# Design review: a minibinder against bacterial thioredoxin

Target, bacterial thioredoxin: MNQVKPLEITDDEFSSLVLGAQGIAVVDFWAPWCGPCLTMAPVLEAFALENAGRVRVFKLDVDQNPKTAEKYDIQSIPTLVFFKDGVLAEIHVGTLSAESLRQRLAALTED

Starting binder: RLEAIFEALGPGDRAAFRRLVEFLAELLSSDEEEVSLSVRVRKGGRVVPFSLDVSRDDPDAERKARTLLNQVRRFQ

Predicted starting complex, target first:
Amino acid sequence: MNQVKPLEITDDEFSSLVLGAQGIAVVDFWAPWCGPCLTMAPVLEAFALENAGRVRVFKLDVDQNPKTAEKYDIQSIPTLVFFKDGVLAEIHVGTLSAESLRQRLAALTED
Amino acid sequence: RLEAIFEALGPGDRAAFRRLVEFLAELLSSDEEEVSLSVRVRKGGRVVPFSLDVSRDDPDAERKARTLLNQVRRFQ
């Protein structure tokens, strides 16, 4: 499944789309009221487009999807959670720059 | 840019957690322009990195640090 932009997902979709899939996934835990989350959105959109076929990028609204947010103990937003082959690889608190996103993708690709 | 790696906090390792708290306090008061912190937490045969990036002008640096500490503590 080649995603060219972040896909908004729900608690019901998380297991199949993130945990049950192979490859590298990034999940952006966010909310519409969160200023830094909104600033991050275009960075993630560009990242998803530039790396289509190498990474799947998801967004999960923590107000609408409390079960997944609780599962990963999300205490602030944005928080970016990285998975490889459905296995938790990193939890990053706060925003990431485009360069930092590329570095993480490169590192996970080389694993 | 300064990169810091905090190794291998195991379950119930209060001394290691206390050192992390002290490190973050020093980091937040430093003049470093950018710091990338990775805290590697060991649980069950797995190591999970928790990370944050902090810049000198980041108005949320203290909140990010507190969030990281809470997540690490709860993960243990």

Every structure and effect reported here came from computational prediction rather than measurement.

## 1. Arg46→Glu

The Arg46→Glu variant looked, in prediction, like a worse binder than the starting design, which remained the template (the best design so far). Arg46, on the binder's third strand, had hydrogen-bonded to the backbone of target Leu88. Glutamate reversed the charge and could not donate such a bond, a possible reason why the variant had no reliable placement.

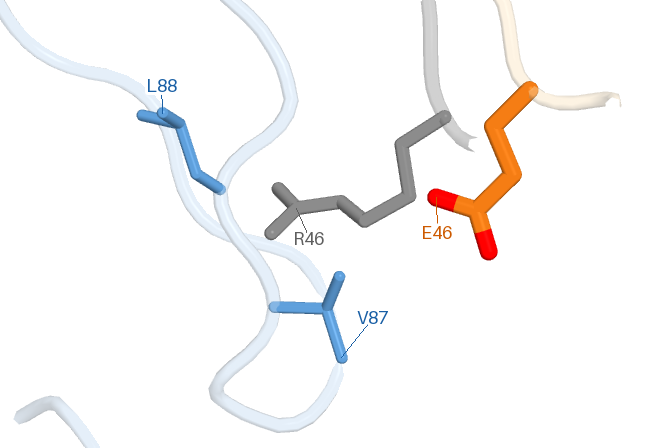
Arg46→Glu, with the old side chain in gray, the new one in orange, and target Val87 and Leu88 in blue. Dashes in these pictures mark polar contacts in a single prediction; only those that persist from model to model count as bonds in the text.

## 2. Ser51→Asn

Under Ser51→Asn, the predicted affinity moved downward. Ser51, on the same strand, had hydrogen-bonded to target Glu90, His92 and Arg104 while its backbone paired with target Ile91 and Val93. The variant's binding mode was uncertain, perhaps because the larger amide did not fit this polar network.

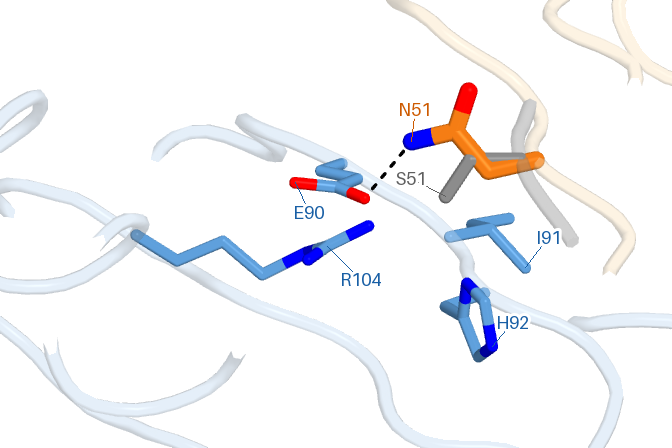
Ser51→Asn beside target Glu90, Ile91, His92 and Arg104.

## 3. Asn70→Ser

The Asn70→Ser change helped predicted binding and entered the template. On the binder's second helix, asparagine had only grazed target Asp73, whereas serine hydrogen-bonded to both Asp73 and Gln75. The short hydroxyl side chain probably matched the spacing of this target loop better. Binder Arg46 also gained contact with target Val87.

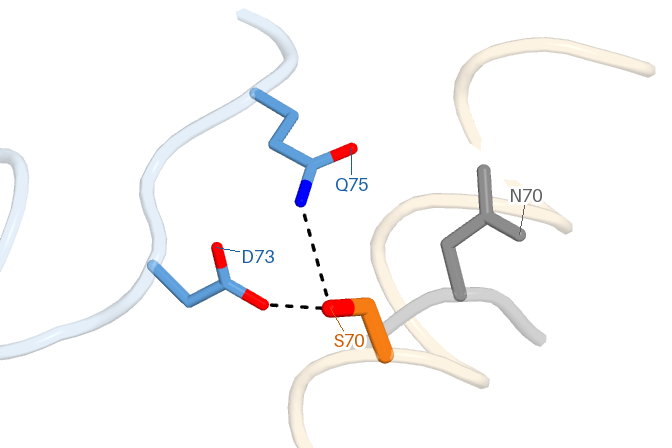
Asn70→Ser with target Asp73 and Gln75.

## 4. Phe75→Ala

The Phe75→Ala variant was modelled as a worse binder than the template. Phe75, on the binder's second helix, had rested against target Leu88, and the alanine variant could not be placed with confidence. Removing the ring may have cost hydrophobic contact, support for the binder's fold, or both.

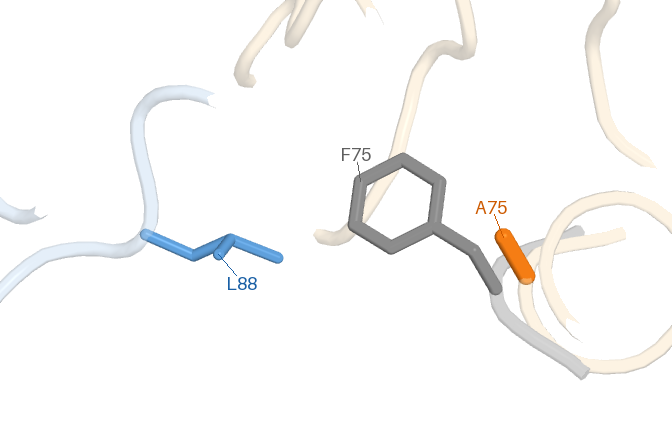
Phe75→Ala laid onto the template's pose, near target Leu88.

## 5. Asp53→Ser

With Asp53→Ser, the computed affinity moved upward, and the change was kept. Aspartate, on the binder's third strand, had simply lain against target His92. Serine hydrogen-bonded to that histidine and to the backbone of target Thr95, and its own backbone paired with target Val93. A smaller, neutral residue apparently let the strands pair over a longer stretch.

Binder Leu52 also gained contact with target Val93, and binder Arg63 with target Gln75, while binder Arg74 shifted its packing from target Lys71 to Asp73.

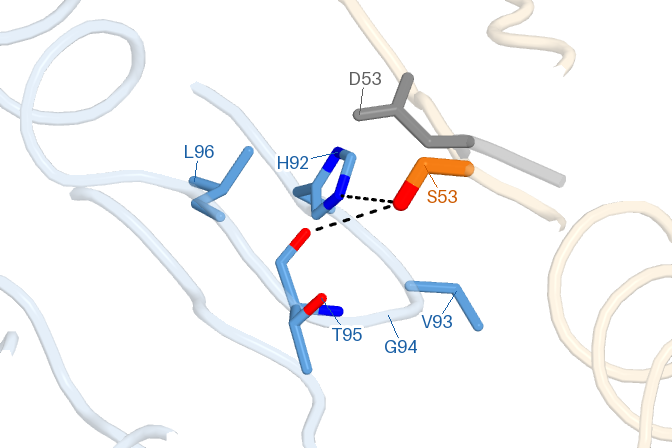
Asp53→Ser along the target segment from His92 to Leu96.

## 6. Ser51→Asp

The Ser51→Asp change hurt predicted binding badly. The template's serine still bonded to target Glu90, His92 and Arg104, but aspartate gave no dependable complex. Both replacements tried here were larger than serine, and repulsion from target Glu90 may have added to the cost of this one.

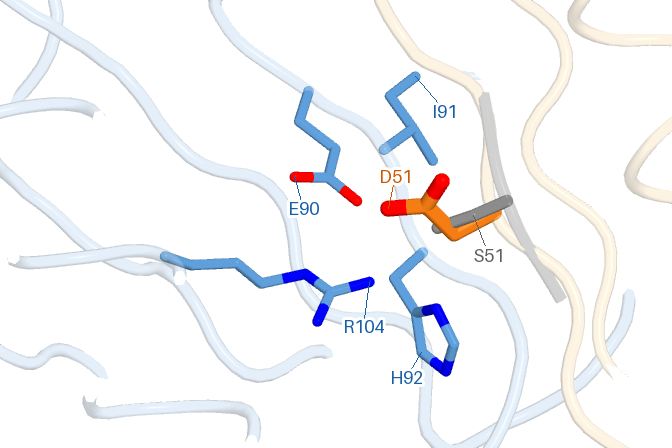
Ser51→Asp laid onto the template's pose, with target Glu90, Ile91, His92 and Arg104.

## 7. Thr67→Ser

The Thr67→Ser variant looked like a better binder in the prediction and became the template. Threonine, on the binder's second helix, had touched target Gln75, Ser76 and Val93 and hydrogen-bonded to the Ser76 backbone. Serine stayed against Gln75 and Val93 and bonded to the Gln75 backbone instead. Binder Gln71 also regained a hydrogen bond to the backbone of target Asp73. Losing the methyl group may have let the helix settle more comfortably against the loop.

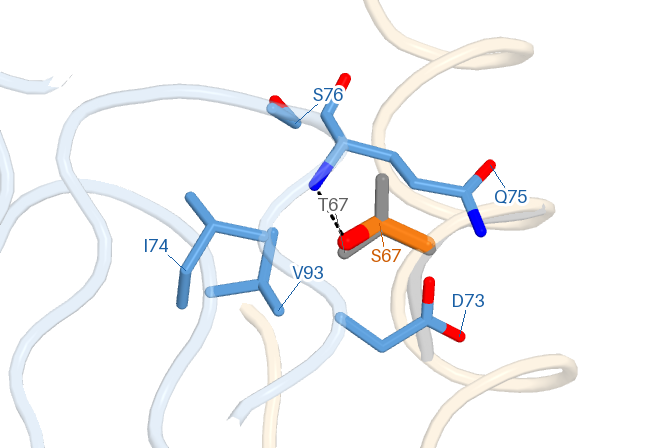
Thr67→Ser with target Asp73, Ile74, Gln75, Ser76 and Val93.

## 8. Leu52→Ile

Under Leu52→Ile, the expected affinity dropped sharply. Both side chains, on the binder's third strand, met target Val93, and the only contact lost was the bond from binder Ser67 to the backbone of target Gln75. That hardly explained so large a fall, though branching nearer the backbone might have disturbed the binder's own packing.

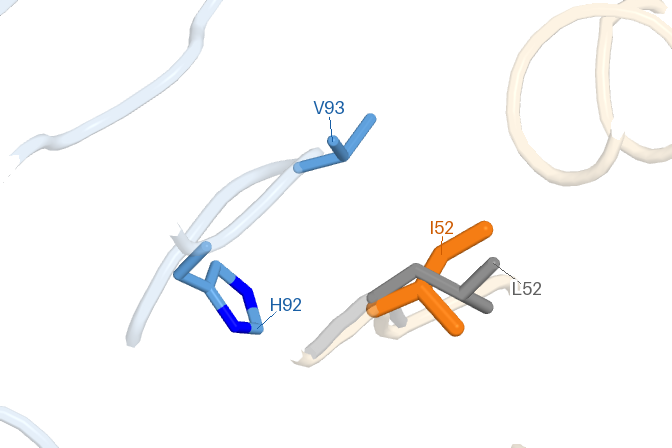
Leu52→Ile beside target His92 and Val93.

## 9. Arg74→Glu

The Arg74→Glu change greatly hurt modelled binding. Arginine, on the binder's second helix, had formed a salt bridge with target Asp73 and a hydrogen bond to the backbone of target Glu70. Glutamate still lay against Asp73, putting two negative charges together, a likely cause of the decline. Binder Ser53 also lost its bonds to target His92 and Thr95, and binder Ser67 its bond to target Gln75.

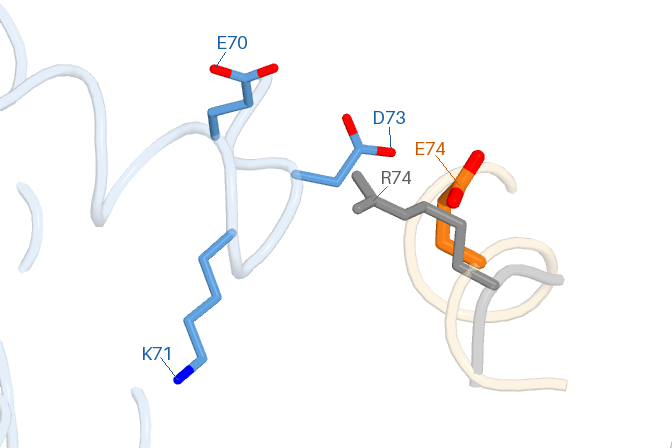
Arg74→Glu with target Glu70, Lys71 and Asp73.

## 10. Leu52→Asn

The Leu52→Asn variant was predicted to be a far worse binder than the template. Leucine had offered a hydrophobic surface to target Val93, and with asparagine no trustworthy arrangement emerged. The polar amide probably supplied neither the shape nor the nonpolar character of leucine.

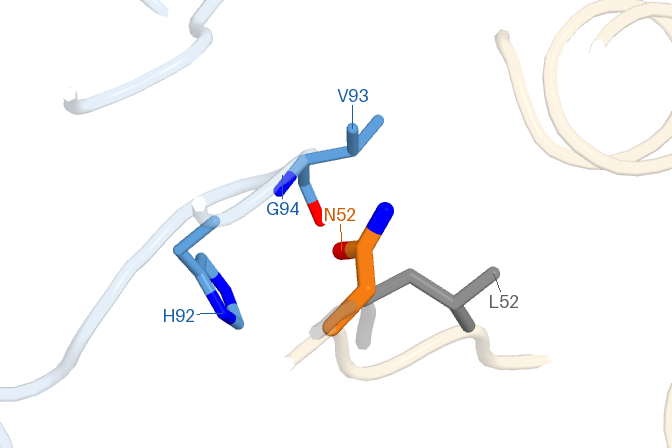
Leu52→Asn laid onto the template's pose, with target His92, Val93 and Gly94.

## 11. Arg66→Met

With Arg66→Met, the computed affinity moved steeply downward. Neither residue, on the binder's second helix, made consistent contact with the target. Elsewhere, binder Ser51 and Ser53 lost their bonds to target Arg104 and Thr95 respectively, and binder Lys64 left target Val93, although binder Ser67 gained a bond to target Gln75. The effect seemed indirect, perhaps arising from the binder's fold or overall charge.

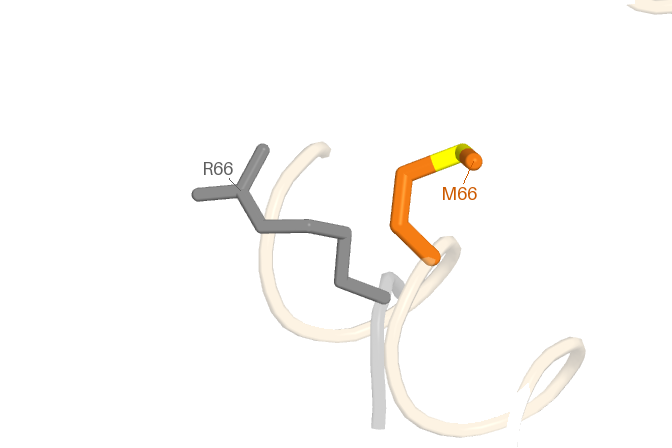
Arg66→Met, with no target residue near enough to be drawn.

## 12. Ser70→Tyr

The Ser70→Tyr change severely hurt predicted binding. Tyrosine lay against target Asp73 and Gln75 without making serine's hydrogen bonds to them. Binder Ser67 and Gln71 also lost their bonds to the backbone of this loop, suggesting that the ring was too bulky for the close polar fit.

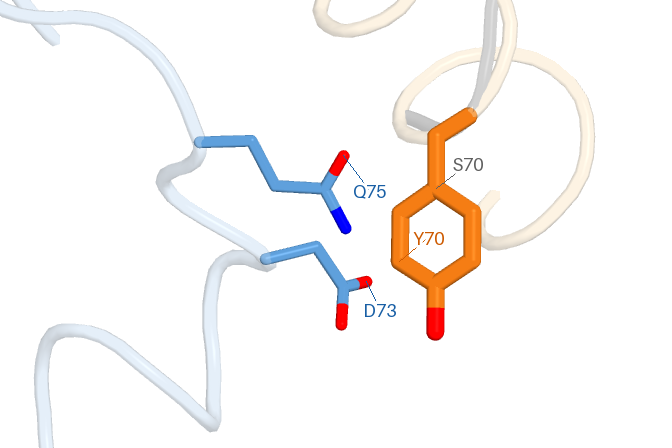
Ser70→Tyr beside target Asp73 and Gln75.

## 13. Leu52→Met

The Leu52→Met variant looked, as modelled, like a much worse binder than the template. Methionine touched target Val93 as leucine had, so the contacts offered no explanation. Together with the isoleucine and asparagine results, this suggested that leucine's particular shape mattered beyond its hydrophobicity.

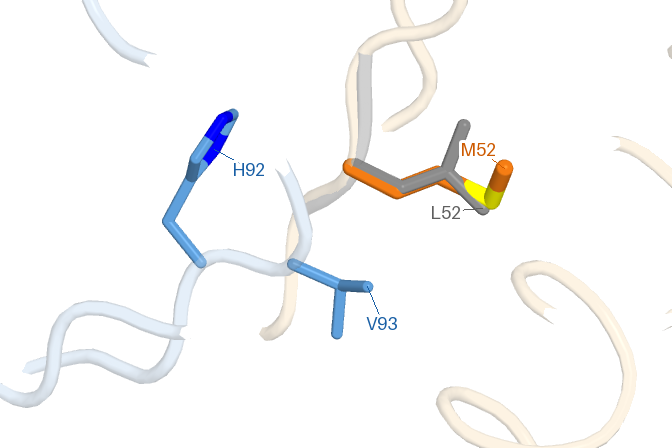
Leu52→Met with target His92 and Val93.

## 14. Ser67→Met

Under Ser67→Met, the predicted affinity fell. Methionine reached target Ile74, Ser76 and Thr79 as well as Gln75 and Val93, but gave up serine's bond to the Gln75 backbone. Binder Ser70 and Arg74 lost their bonds to target Gln75 and Glu70 respectively, and binder Gln71 no longer packed against target Asp73. As with threonine, extra bulk here seemed to interfere with neighbouring contacts.

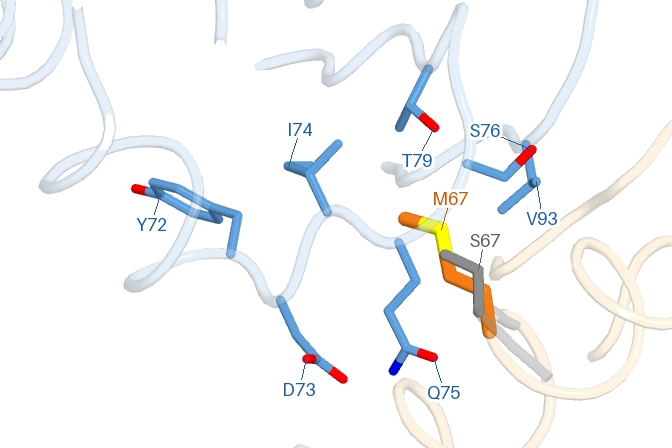
Ser67→Met among target Ile74, Gln75, Ser76, Thr79 and Val93.

## 15. Phe50→Trp

The Phe50→Trp change did great harm to computed binding. Phenylalanine, on the binder's third strand, had sat against target Ile91, whereas the tryptophan variant had no convincing position on the target. The larger indole may have lacked room.

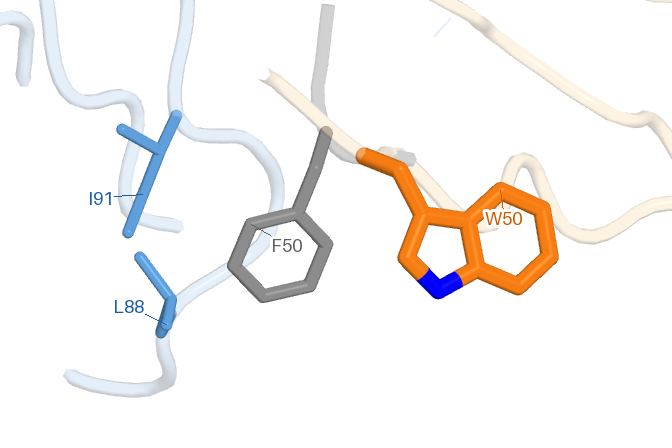
Phe50→Trp near target Leu88 and Ile91.

## 16. Pro49→Ile

The Pro49→Ile variant was predicted to be a better binder than the template and replaced it. Isoleucine, on the binder's third strand, kept proline's contact with target Glu90 and backbone pairing with Ile91, and added a backbone hydrogen bond with target Ala89. Proline has no backbone NH, so supplying one probably extended the pairing.

Binder Ser51 gained packing against target His92 but lost its bond to Arg104. Binder Ser67 lost its bond to target Gln75, and binder Gln71 its packing against target Asp73, so none of these lost contacts appeared essential.

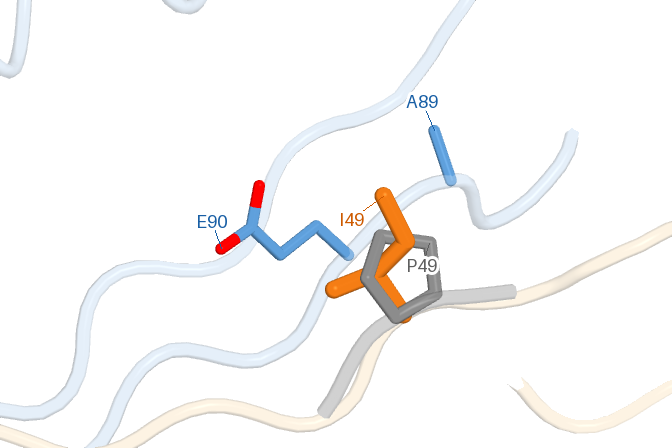
Pro49→Ile beside target Ala89 and Glu90.

## The final design and what the target wants

The best design carried Pro49→Ile/Asp53→Ser/Thr67→Ser/Asn70→Ser and was predicted to bind far better than the starting one.

Final binder: RLEAIFEALGPGDRAAFRRLVEFLAELLSSDEEEVSLSVRVRKGGRVVIFSLSVSRDDPDAERKARSLLSQVRRFQ

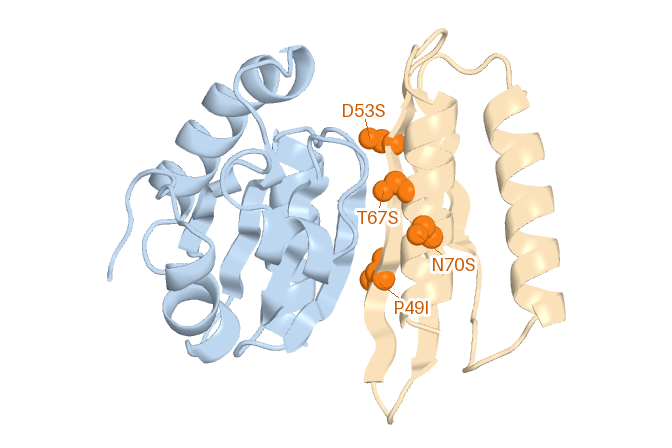
The final complex, with the target in pale blue, the binder in pale orange and the changed side chains as orange spheres.

The predictions favored a binder strand paired with target Ala89, Ile91 and Val93 through the backbone at positions 49, 51 and 53. That strand did best with isoleucine rather than proline at 49, and with small hydroxyl side chains at 51 and 53 to bond with target His92. Between them, binder Phe50 and Leu52 supplied hydrophobic contact with target Ile91 and Val93.

On the binder's helix, the predictions favored serine at 67 and 70 against the target loop from Asp73 to Ser76, and a positive Arg74 beside target Asp73. They also favored keeping binder Arg46 and Phe75 near target Leu88, and binder Arg66 despite its lack of steady contact. They disfavored acidic residues at binder positions 46, 51, 53 and 74, added bulk at 50, 51, 67 and 70, and even conservative replacements for Leu52.